Client: The target is a WXG100 family type VII secretion target from Bacillus sp. 1NLA3E.

Target sequence: MKAGDYMGINVSLATSQANTLKRYTSVLRNIRRTVENNKAILNNRWQASEMMYINNAMDELMNEIRKLVSELESIGNDVQSTAVEIRNEEIARAKAEAEAKAREEAEKKAKAKAR

Starting minibinder: MSDDDDDDDLLSLIASIIFAIVSKKMGRIVSLFVRAPGRGSPIPDEDFEDLLNAFRLMRRELRRMREDADDDDDDDDD

Structure prediction before any mutation:
């Protein structure tokens, strides 16, 4: 670590975390597919009235998984975008501070030469 | 000292919440099979056991996701 002011946002780490969230969505999509397949198999074999309640519960599970996937994708995108924005703001602030100091030094030199 | 350990804890918390939500709804489904009394369940015991095994495997995947301290990048698609 070279500079203390570079201890701000880490875009590479944020990208890694966004990818972990994407892996969570892959796991959830596989689970949803498995539930969907099992629902189809059961309903093809069994047509008892009790299956209506079981089908509703399976549909609720699949719907909840869909919502979780959508939320995780949104969070992952926001994590990466926010990290980049914060990093850009840190760079802009550091540049503005360096420019302000350079102007102060130039003014001091100009006043010294005028003497 | 490390100041990014909190980010790993957040991902673990998110995975734990997912595990809880999905496991609760899977348990609801299982309970509906158990509460379907009378002569015979709506499905044979073998089909019920197959569903239970599928749910156990799904919960294991969710638990592994939550306990993601491993560095697997394994990709099993062909």
């Amino acid at each position: 670590m070279k500079a203390g002011d570079y201890m701000g946002i880490n875009v590479s780490l944020a990208t890694s975390q966004a990818n972990t969230l994407k892996r969570y969505t892959s796991v959830l999509r596989n689970i949803r597919r498995t539930v969907e397949n099992n629902k189809a198999i059961l309903n093809n074999r069994w047509q008892a009235s009790e299956m209506m309640y079981i089908n509703n519960a399976m549909d609720e599970l699949m719907n909840e998984i869909r919502k979780l996937v959508s939320e995780l994708e949104s969070i992952g995108n926001d994590v990466q975008s926010t990290a980049v924005e914060i990093r850009n703001e840190e760079i802009a602030r550091a540049k503005a501070e360096a420019e302000a100091k350079a102007r102060e030094e130039a003014e001091k030199k100009a006043k010294a030469k005028a003497r | 000292m490390s100041d990014d350990d909190d980010d790993d804890d957040l991902l673990s918390l998110i995975a734990s919440i997912i595990f809880a939500i999905v496991s609760k709804k899977m348990g609801r489904i299982v309970s509906l099979f158990v509460r379907a009394p009378g002569r015979g369940s709506p499905i044979p015991d073998e089909d019920f056991e197959d569903l239970l095994n599928a749910f156990r495997l799904m919960r294991r995947e969710l638990r592994r996701m939550r306990e993601d301290a491993d560095d697997d990048d394994d990709d099993d698609d062909d």

Consultant: Every structure here, and every verdict on whether a swap strengthens, weakens or preserves binding, is computed rather than measured.

Client: Can you tell me whether the binder swaps R28K, M58K and D71E improve affinity?

Consultant: No, predicted affinity drops sharply. In the starting design, our template, M58 on helix 2 rests against the target's I31, T34 and V35. Binder R28 only grazes the target, and D71 has no lasting contact. A charge on that largely nonpolar patch is the likeliest problem, but the variant cannot be placed reliably, so its contacts are unknown.

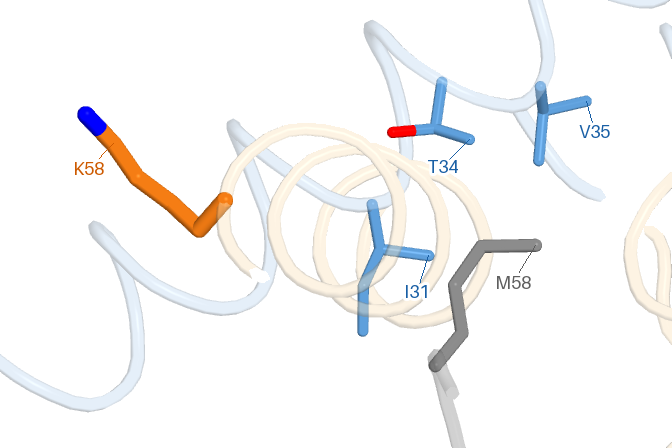
M58K overlaid on the template's pose near target I31, T34 and V35, with the old side chain gray, the new one orange and target residues blue. Each close-up shows one of several predicted models, with close polar atoms joined by dashes; the description keeps to bonds found in a majority of the models.

Client: Quick check on I21K, I29V and F33P: gain, loss, or wash?

Consultant: A large predicted loss, with no dependable binding arrangement. Along the template's helix 1, I21 meets target E64 and L68, I29 meets target A57, M58 and L61, and F33 meets target I54. Lysine adds charge, valine shortens the reach and proline disrupts helices, so any of them could contribute.

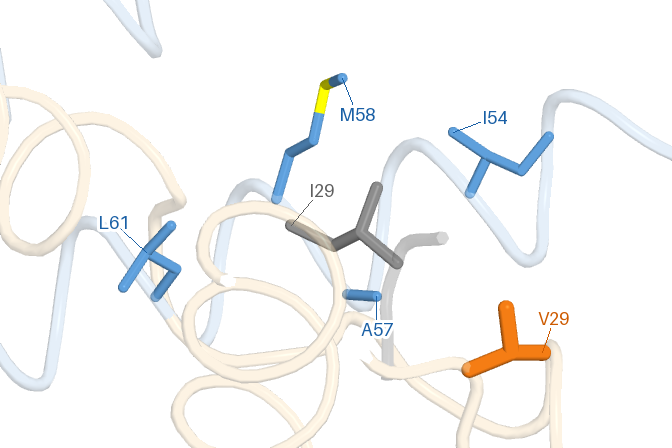
I29V overlaid on the template's pose near target I54, A57, M58 and L61.

Client: Is binding worse or better with L11F, I21P and F33Y?

Consultant: Far worse in the prediction, and the docking is uncertain. Binder L11, on helix 1, fits against target Q17, T20 and L21, where phenylalanine may be too bulky. Tyrosine adds just a hydroxyl at 33. I suspect the proline most, since it breaks backbone hydrogen bonding in mid-helix.

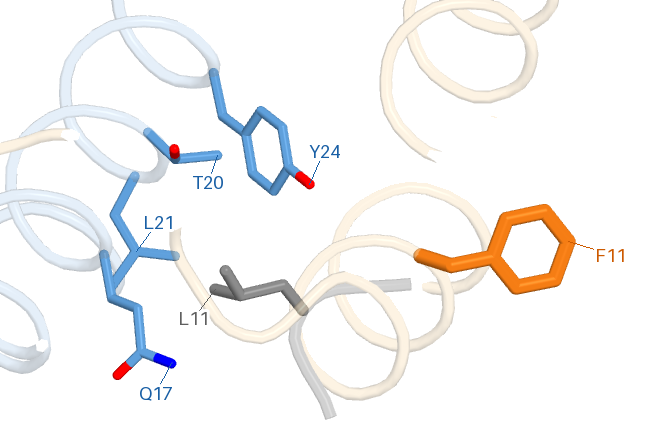
L11F overlaid on the template's pose near target Q17, T20, L21 and Y24.

Client: Will the target be bound less tightly after D7N, L11A and L32A?

Consultant: Yes, much less tightly, by prediction, and no convincing complex emerges. Binder D7 lies against target Q17, while binder L11 and L32 provide nonpolar packing toward opposite ends of helix 1, the latter on target I54. Trimming both leucines to alanine probably loosens both ends at once.

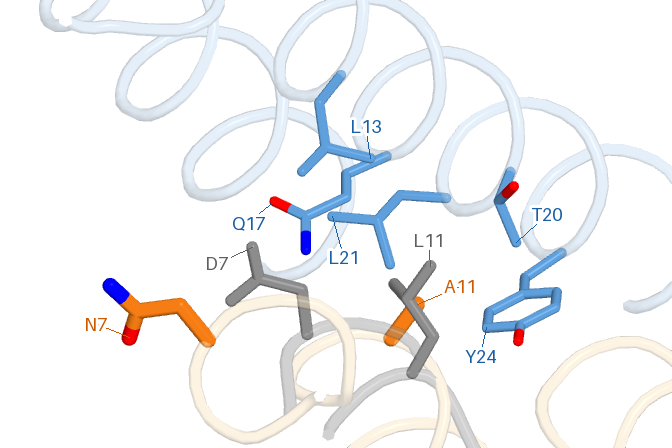
L11A and D7N beside target L13, Q17, T20, L21 and Y24.

Client: Do I21L, L32F and L62V improve affinity?

Consultant: No, computed affinity falls steeply, leaving the binder's position unresolved. The template's I21 and L32 pack from helix 1, and its L62 reaches target I31 from helix 2. All the replacements are still hydrophobic, which suggests that side-chain shape matters as well as greasiness.

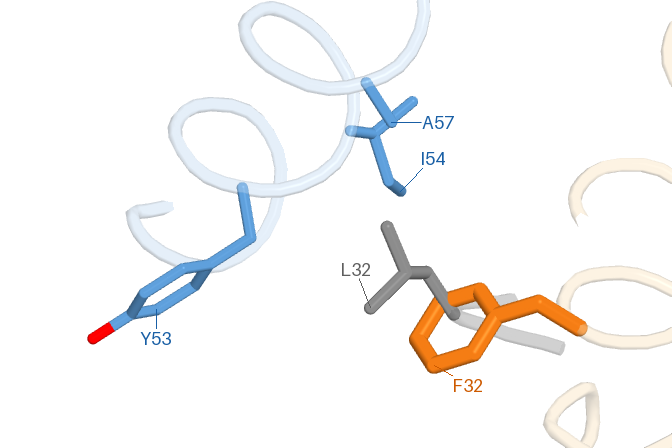
L32F overlaid on the template's pose near target Y53, I54 and A57.

Client: I18R, L51M and M65L: gain, loss, or wash?

Consultant: A heavy predicted loss, with no trustworthy new contacts. Binder I18, on helix 1, sits among target L28, L68 and L72, which offer arginine's charge no partner. That seems the harshest swap, though helix 2 changes too: its L51 normally meets target N38 and M58, and its M65 meets target Y24 and V27.

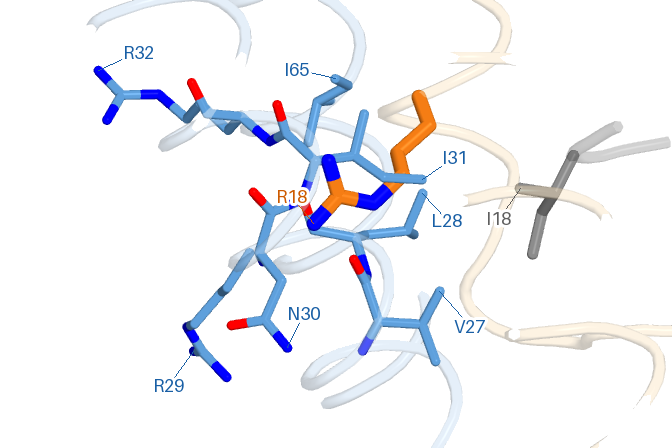
I18R with target residues including V27, L28, I31 and I65.

Client: Is binding worse or better with D3E, L11A and L62F?

Consultant: Much worse, as modelled, with no settled placement. Binder D3, early in helix 1, has no stable contact, so suspicion falls on the leucines. Alanine at 11 would cover less of target Q17, T20 and L21, while phenylalanine at 62 could crowd target I31.

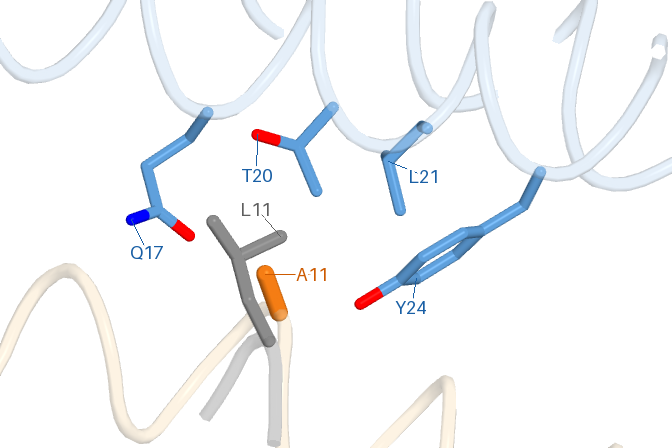
L11A beside target Q17, T20, L21 and Y24.

Client: Will the target be held less tightly after K25A, D47R and M65L?

Consultant: Yes, the predicted hold is far weaker, and the geometry is unclear. On the template's helix 2, D47 forms a salt bridge with target R45 and a hydrogen bond to target W46. Arginine would turn that charge attraction into repulsion. Binder K25's packing on target L61 may suffer too, as may binder M65's on target Y24.

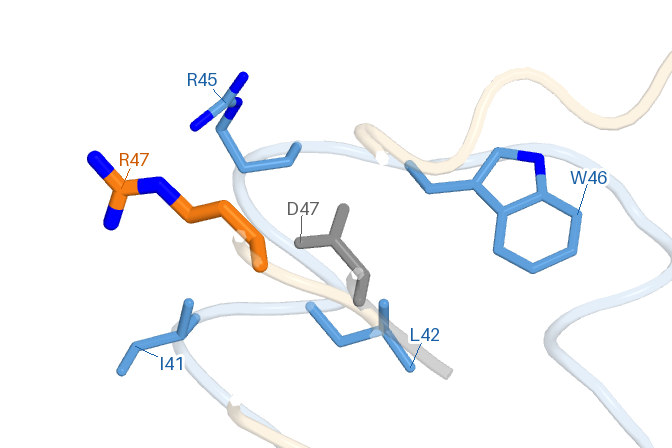
D47R beside target I41, L42, R45 and W46.

Client: Can you tell me whether V22Q, L62A and D68G raise affinity?

Consultant: No, expected affinity plunges, and the variant finds no reliable fit. Binder V22, on helix 1, skims a nonpolar patch that may not suit glutamine. On helix 2, alanine would shrink the contact with target I31, and glycine would remove binder D68's salt bridge to target R23 while making the helix floppier.

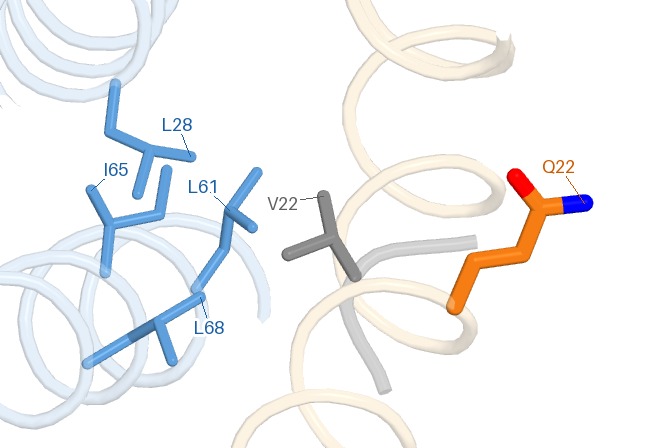
V22Q beside target L28, L61, I65 and L68.

Client: Quick check on A15V, L51V and A54H: gain, loss, or wash?

Consultant: A predicted loss, though a less severe one. Binder position 15, on helix 1, stays against target Y24. On helix 2, V51 keeps target N38 but trades target M58 for L42, and the new histidine packs against target T34 and N38, hydrogen bonding to the latter.

Elsewhere, binder F55 picks up target M58, but binder L11 loses its backbone hydrogen bond to target Y24, and binder P44 leaves target W46. The new contacts may come at the cost of fit farther away.

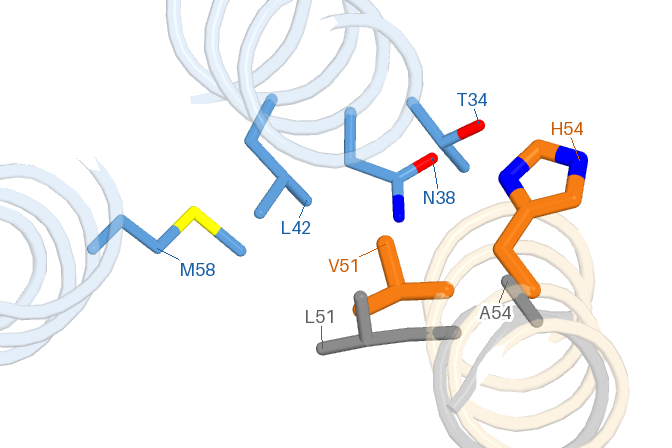
L51V and A54H beside target T34, N38, L42 and M58.

Client: Is binding worse or better with D7F, I29L and L32F?

Consultant: Predicted binding is far worse, with no clear docking. These helix 1 positions face target Q17, the target's A57, M58 and L61 patch, and target I54, respectively. Added rings and shifted branching could stop the helix lying flat, but their effects cannot be separated.

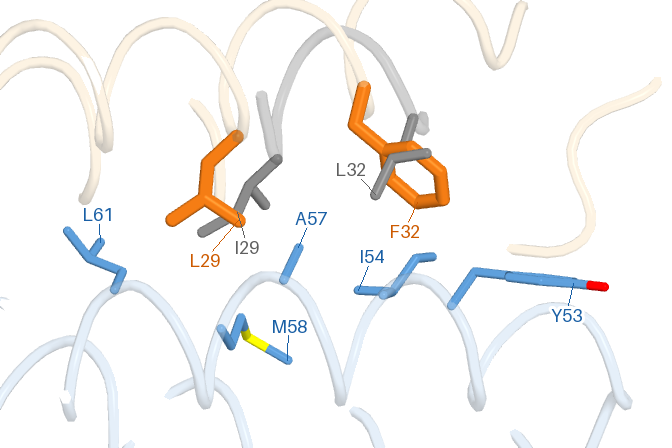
I29L and L32F beside target Y53, I54, A57, M58 and L61.

Client: Will the target be bound less tightly after L11Q, I21V and P44N?

Consultant: Yes, far less tightly in the prediction, and the complex is poorly defined. Glutamine puts a polar group where binder L11 meets target L21, valine reaches less far toward target L68, and asparagine replaces a rigid loop proline resting on target W46. Each plausibly erodes nonpolar packing. The starting design is still the template.

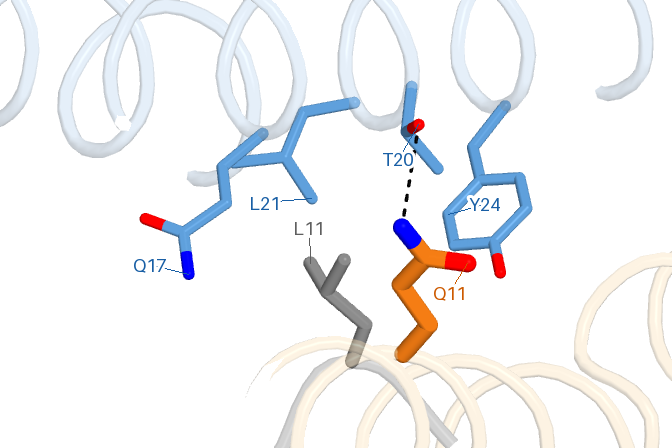
L11Q beside target Q17, T20, L21 and Y24.

Client: Do A20D, F33V and I43L improve affinity?

Consultant: Yes, predicted affinity improves, and this variant becomes the template. Near the end of helix 1, V33 keeps the contact with target I54 and adds target W46. In the binder's loop, L43 meets target L42 and W46 as isoleucine does, while position 20 on helix 1 has no lasting contact either way.

Binder A36 also gains target W46 as binder P44 loses it, binder D47 adds packing against target R45, and binder L51 shifts from target M58 to L42. The smaller residue at 33 may let this region settle around the tryptophan, but no swap is tested alone.

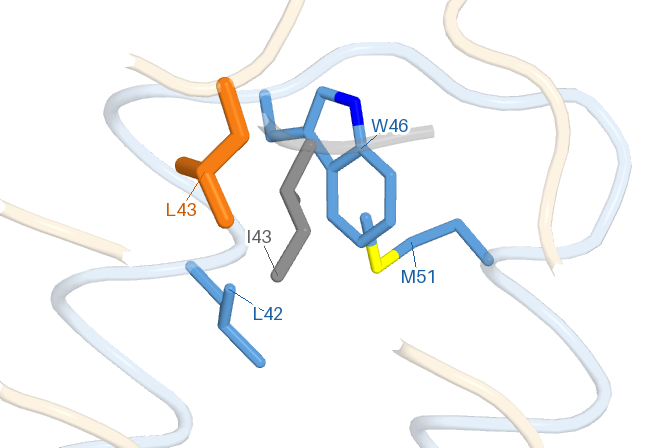
I43L beside target L42, W46 and M51.

Client: R28Q, L32F and L62V on that template: gain, loss, or wash?

Consultant: A computed loss. Glutamine at 28 gives up a faint contact with target A57, phenylalanine at 32 moves from target I54 to Y53 and A57, and valine at 62 hardly reaches target I31. Binder I14 gains target L21, and binder K25 gains a salt bridge to target E60, apparently without compensating. L32F and L62V also appear together in an earlier losing variant, so at least one of those leucines probably matters.

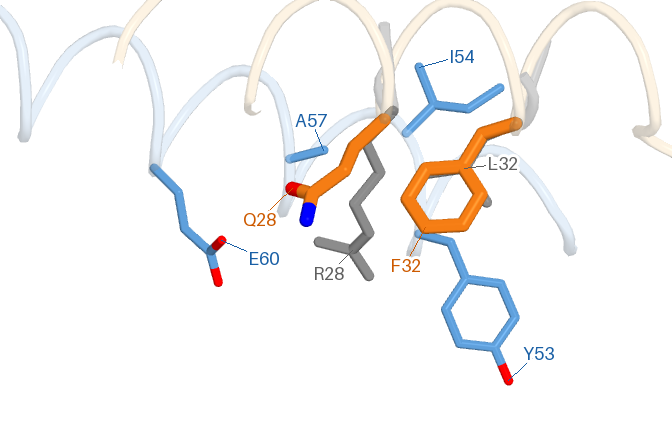
L32F and R28Q beside target Y53, I54, A57 and E60.

Client: Is binding worse or better with V22Y, R28K and E61I?

Consultant: Much worse, by prediction, with no credible placement. In this template, V22 rests against target L61, and tyrosine may be too large for that space. Binder R28 and helix 2's E61 only brush target A57 and V27, respectively, making them less obvious suspects.

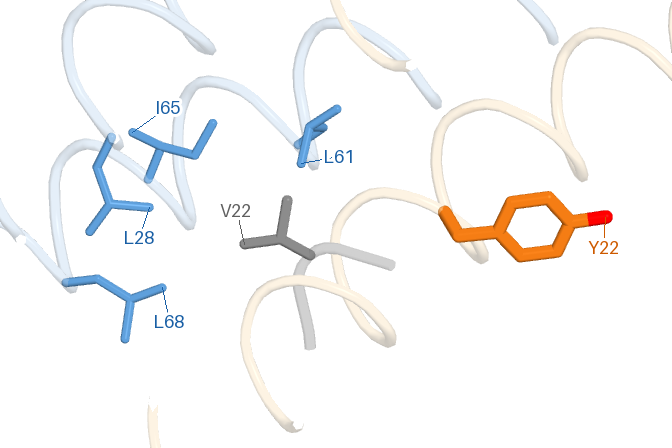
V22Y overlaid on the template's pose near target L28, L61, I65 and L68.

Client: Will the target be held less tightly after S41Y, E61R and L62Y?

Consultant: Yes, modelled binding is far weaker, and the new contacts cannot be trusted. Binder S41, in the loop, and binder E61 make only glancing contact, whereas binder L62 sits on target I31. A bulky tyrosine may not fit there. Every variant replacing that leucine has lost, though always with other swaps aboard.

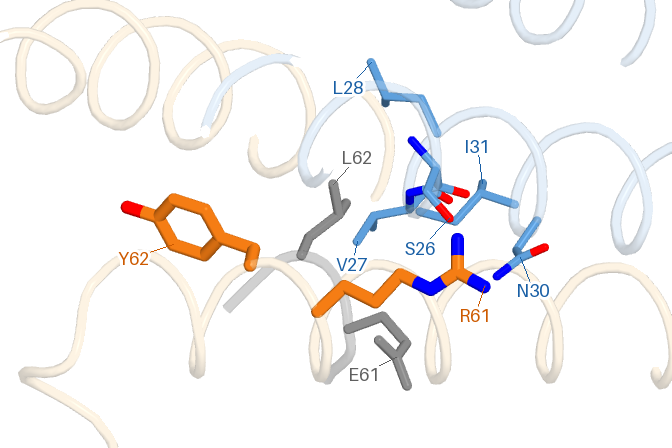
L62Y and E61R overlaid on the template's pose near target V27, L28, N30 and I31.

Client: Can you tell me whether V33M, R39V and S41D improve affinity?

Consultant: No, predicted affinity is about steady, so the template stays. Methionine at 33 keeps target I54 but loses target W46. In the binder's loop, V39 grazes target Q47 and A48, and D41 grazes target W46 and Q47. Binder L32 and L43 gain target Y53 and R45, respectively, while binder I18 and L51 lose target L68 and L42. These shifts seem to cancel.

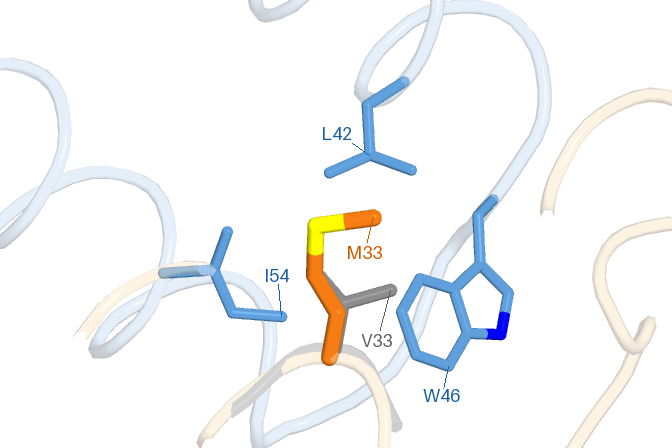
V33M beside target L42, W46 and I54.

Client: Quick check on D7L, K25L and A54S: gain, loss, or wash?

Consultant: A predicted gain, and these swaps join the template. On helix 1, L7 lies against target Q17, where the outgoing template's aspartate has no stable contact, and nearby binder D4 gains target L13. Leucine at 25 keeps lysine's contacts with target L61 and E64 and adds target E60. On helix 2, S54 hydrogen bonds to target N38, which alanine only brushes.

Leucine favors helices and can cover the carbon stems of polar side chains, which may help. Histidine at 54 also bonds to target N38, yet in a losing variant, so that bond guarantees nothing. Serine's small size may suit better, but the credit belongs to the set.

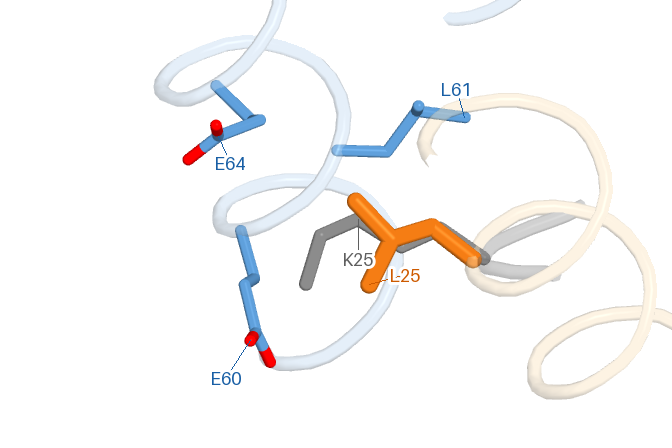
K25L beside target E60, L61 and E64.

Client: Which design comes out best overall?

Consultant: The one carrying A20D, F33V and I43L together with D7L, K25L and A54S. It is predicted to bind far better than the start, with a confidently modelled interface.

Final sequence: MSDDDDLDDLLSLIASIIFDIVSKLMGRIVSLVVRAPGRGSPLPDEDFEDLLNSFRLMRRELRRMREDADDDDDDDDD

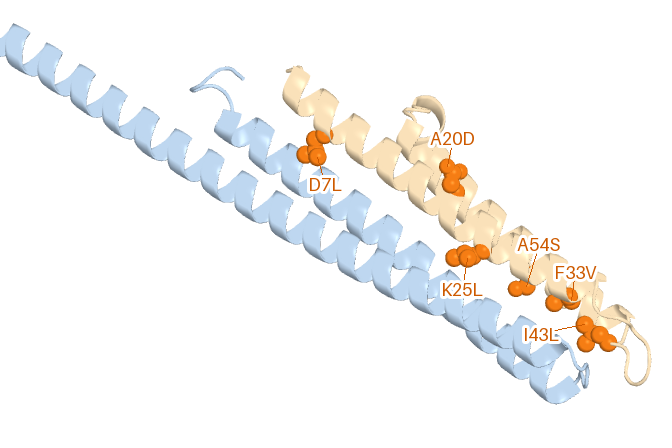
The whole final complex, with the target pale blue, the binder pale orange and side chains that differ from the start as orange spheres.

Client: What does this target want from a binder?

Consultant: The predictions favor a long, closely fitted nonpolar face spread over two helices. On binder helix 1, that means L11, I14, A15 and I18 along the target's Q17 to L28 stretch, then I21, L25, M26, I29 and L32 along its I54 to E64 stretch. Binder V33, A36 and L43 gather modest hydrophobic side chains around target W46. On helix 2, binder L51 meets target L42, binder F55 meets target M58, binder M58 and L62 cover target I31, and binder M65 meets target Y24 and V27.

Matched polar partners complete the favored design: binder D47 with target R45, binder D68 with target R23, binder R28 with target E60, and binder S54 with target N38.

Because the swaps come in groups, the cautions are inferences. The predictions argue against charges at binder 18 and 58, charge reversal at 47, proline within helix 1, a large ring at 22, and shrinking or enlarging the leucines at 11, 32 and 62. They leave more room at loop positions 39 and 41, and favor aliphatic side chains at 7, 25, 33 and 43 alongside a small hydrogen-bonding residue at 54.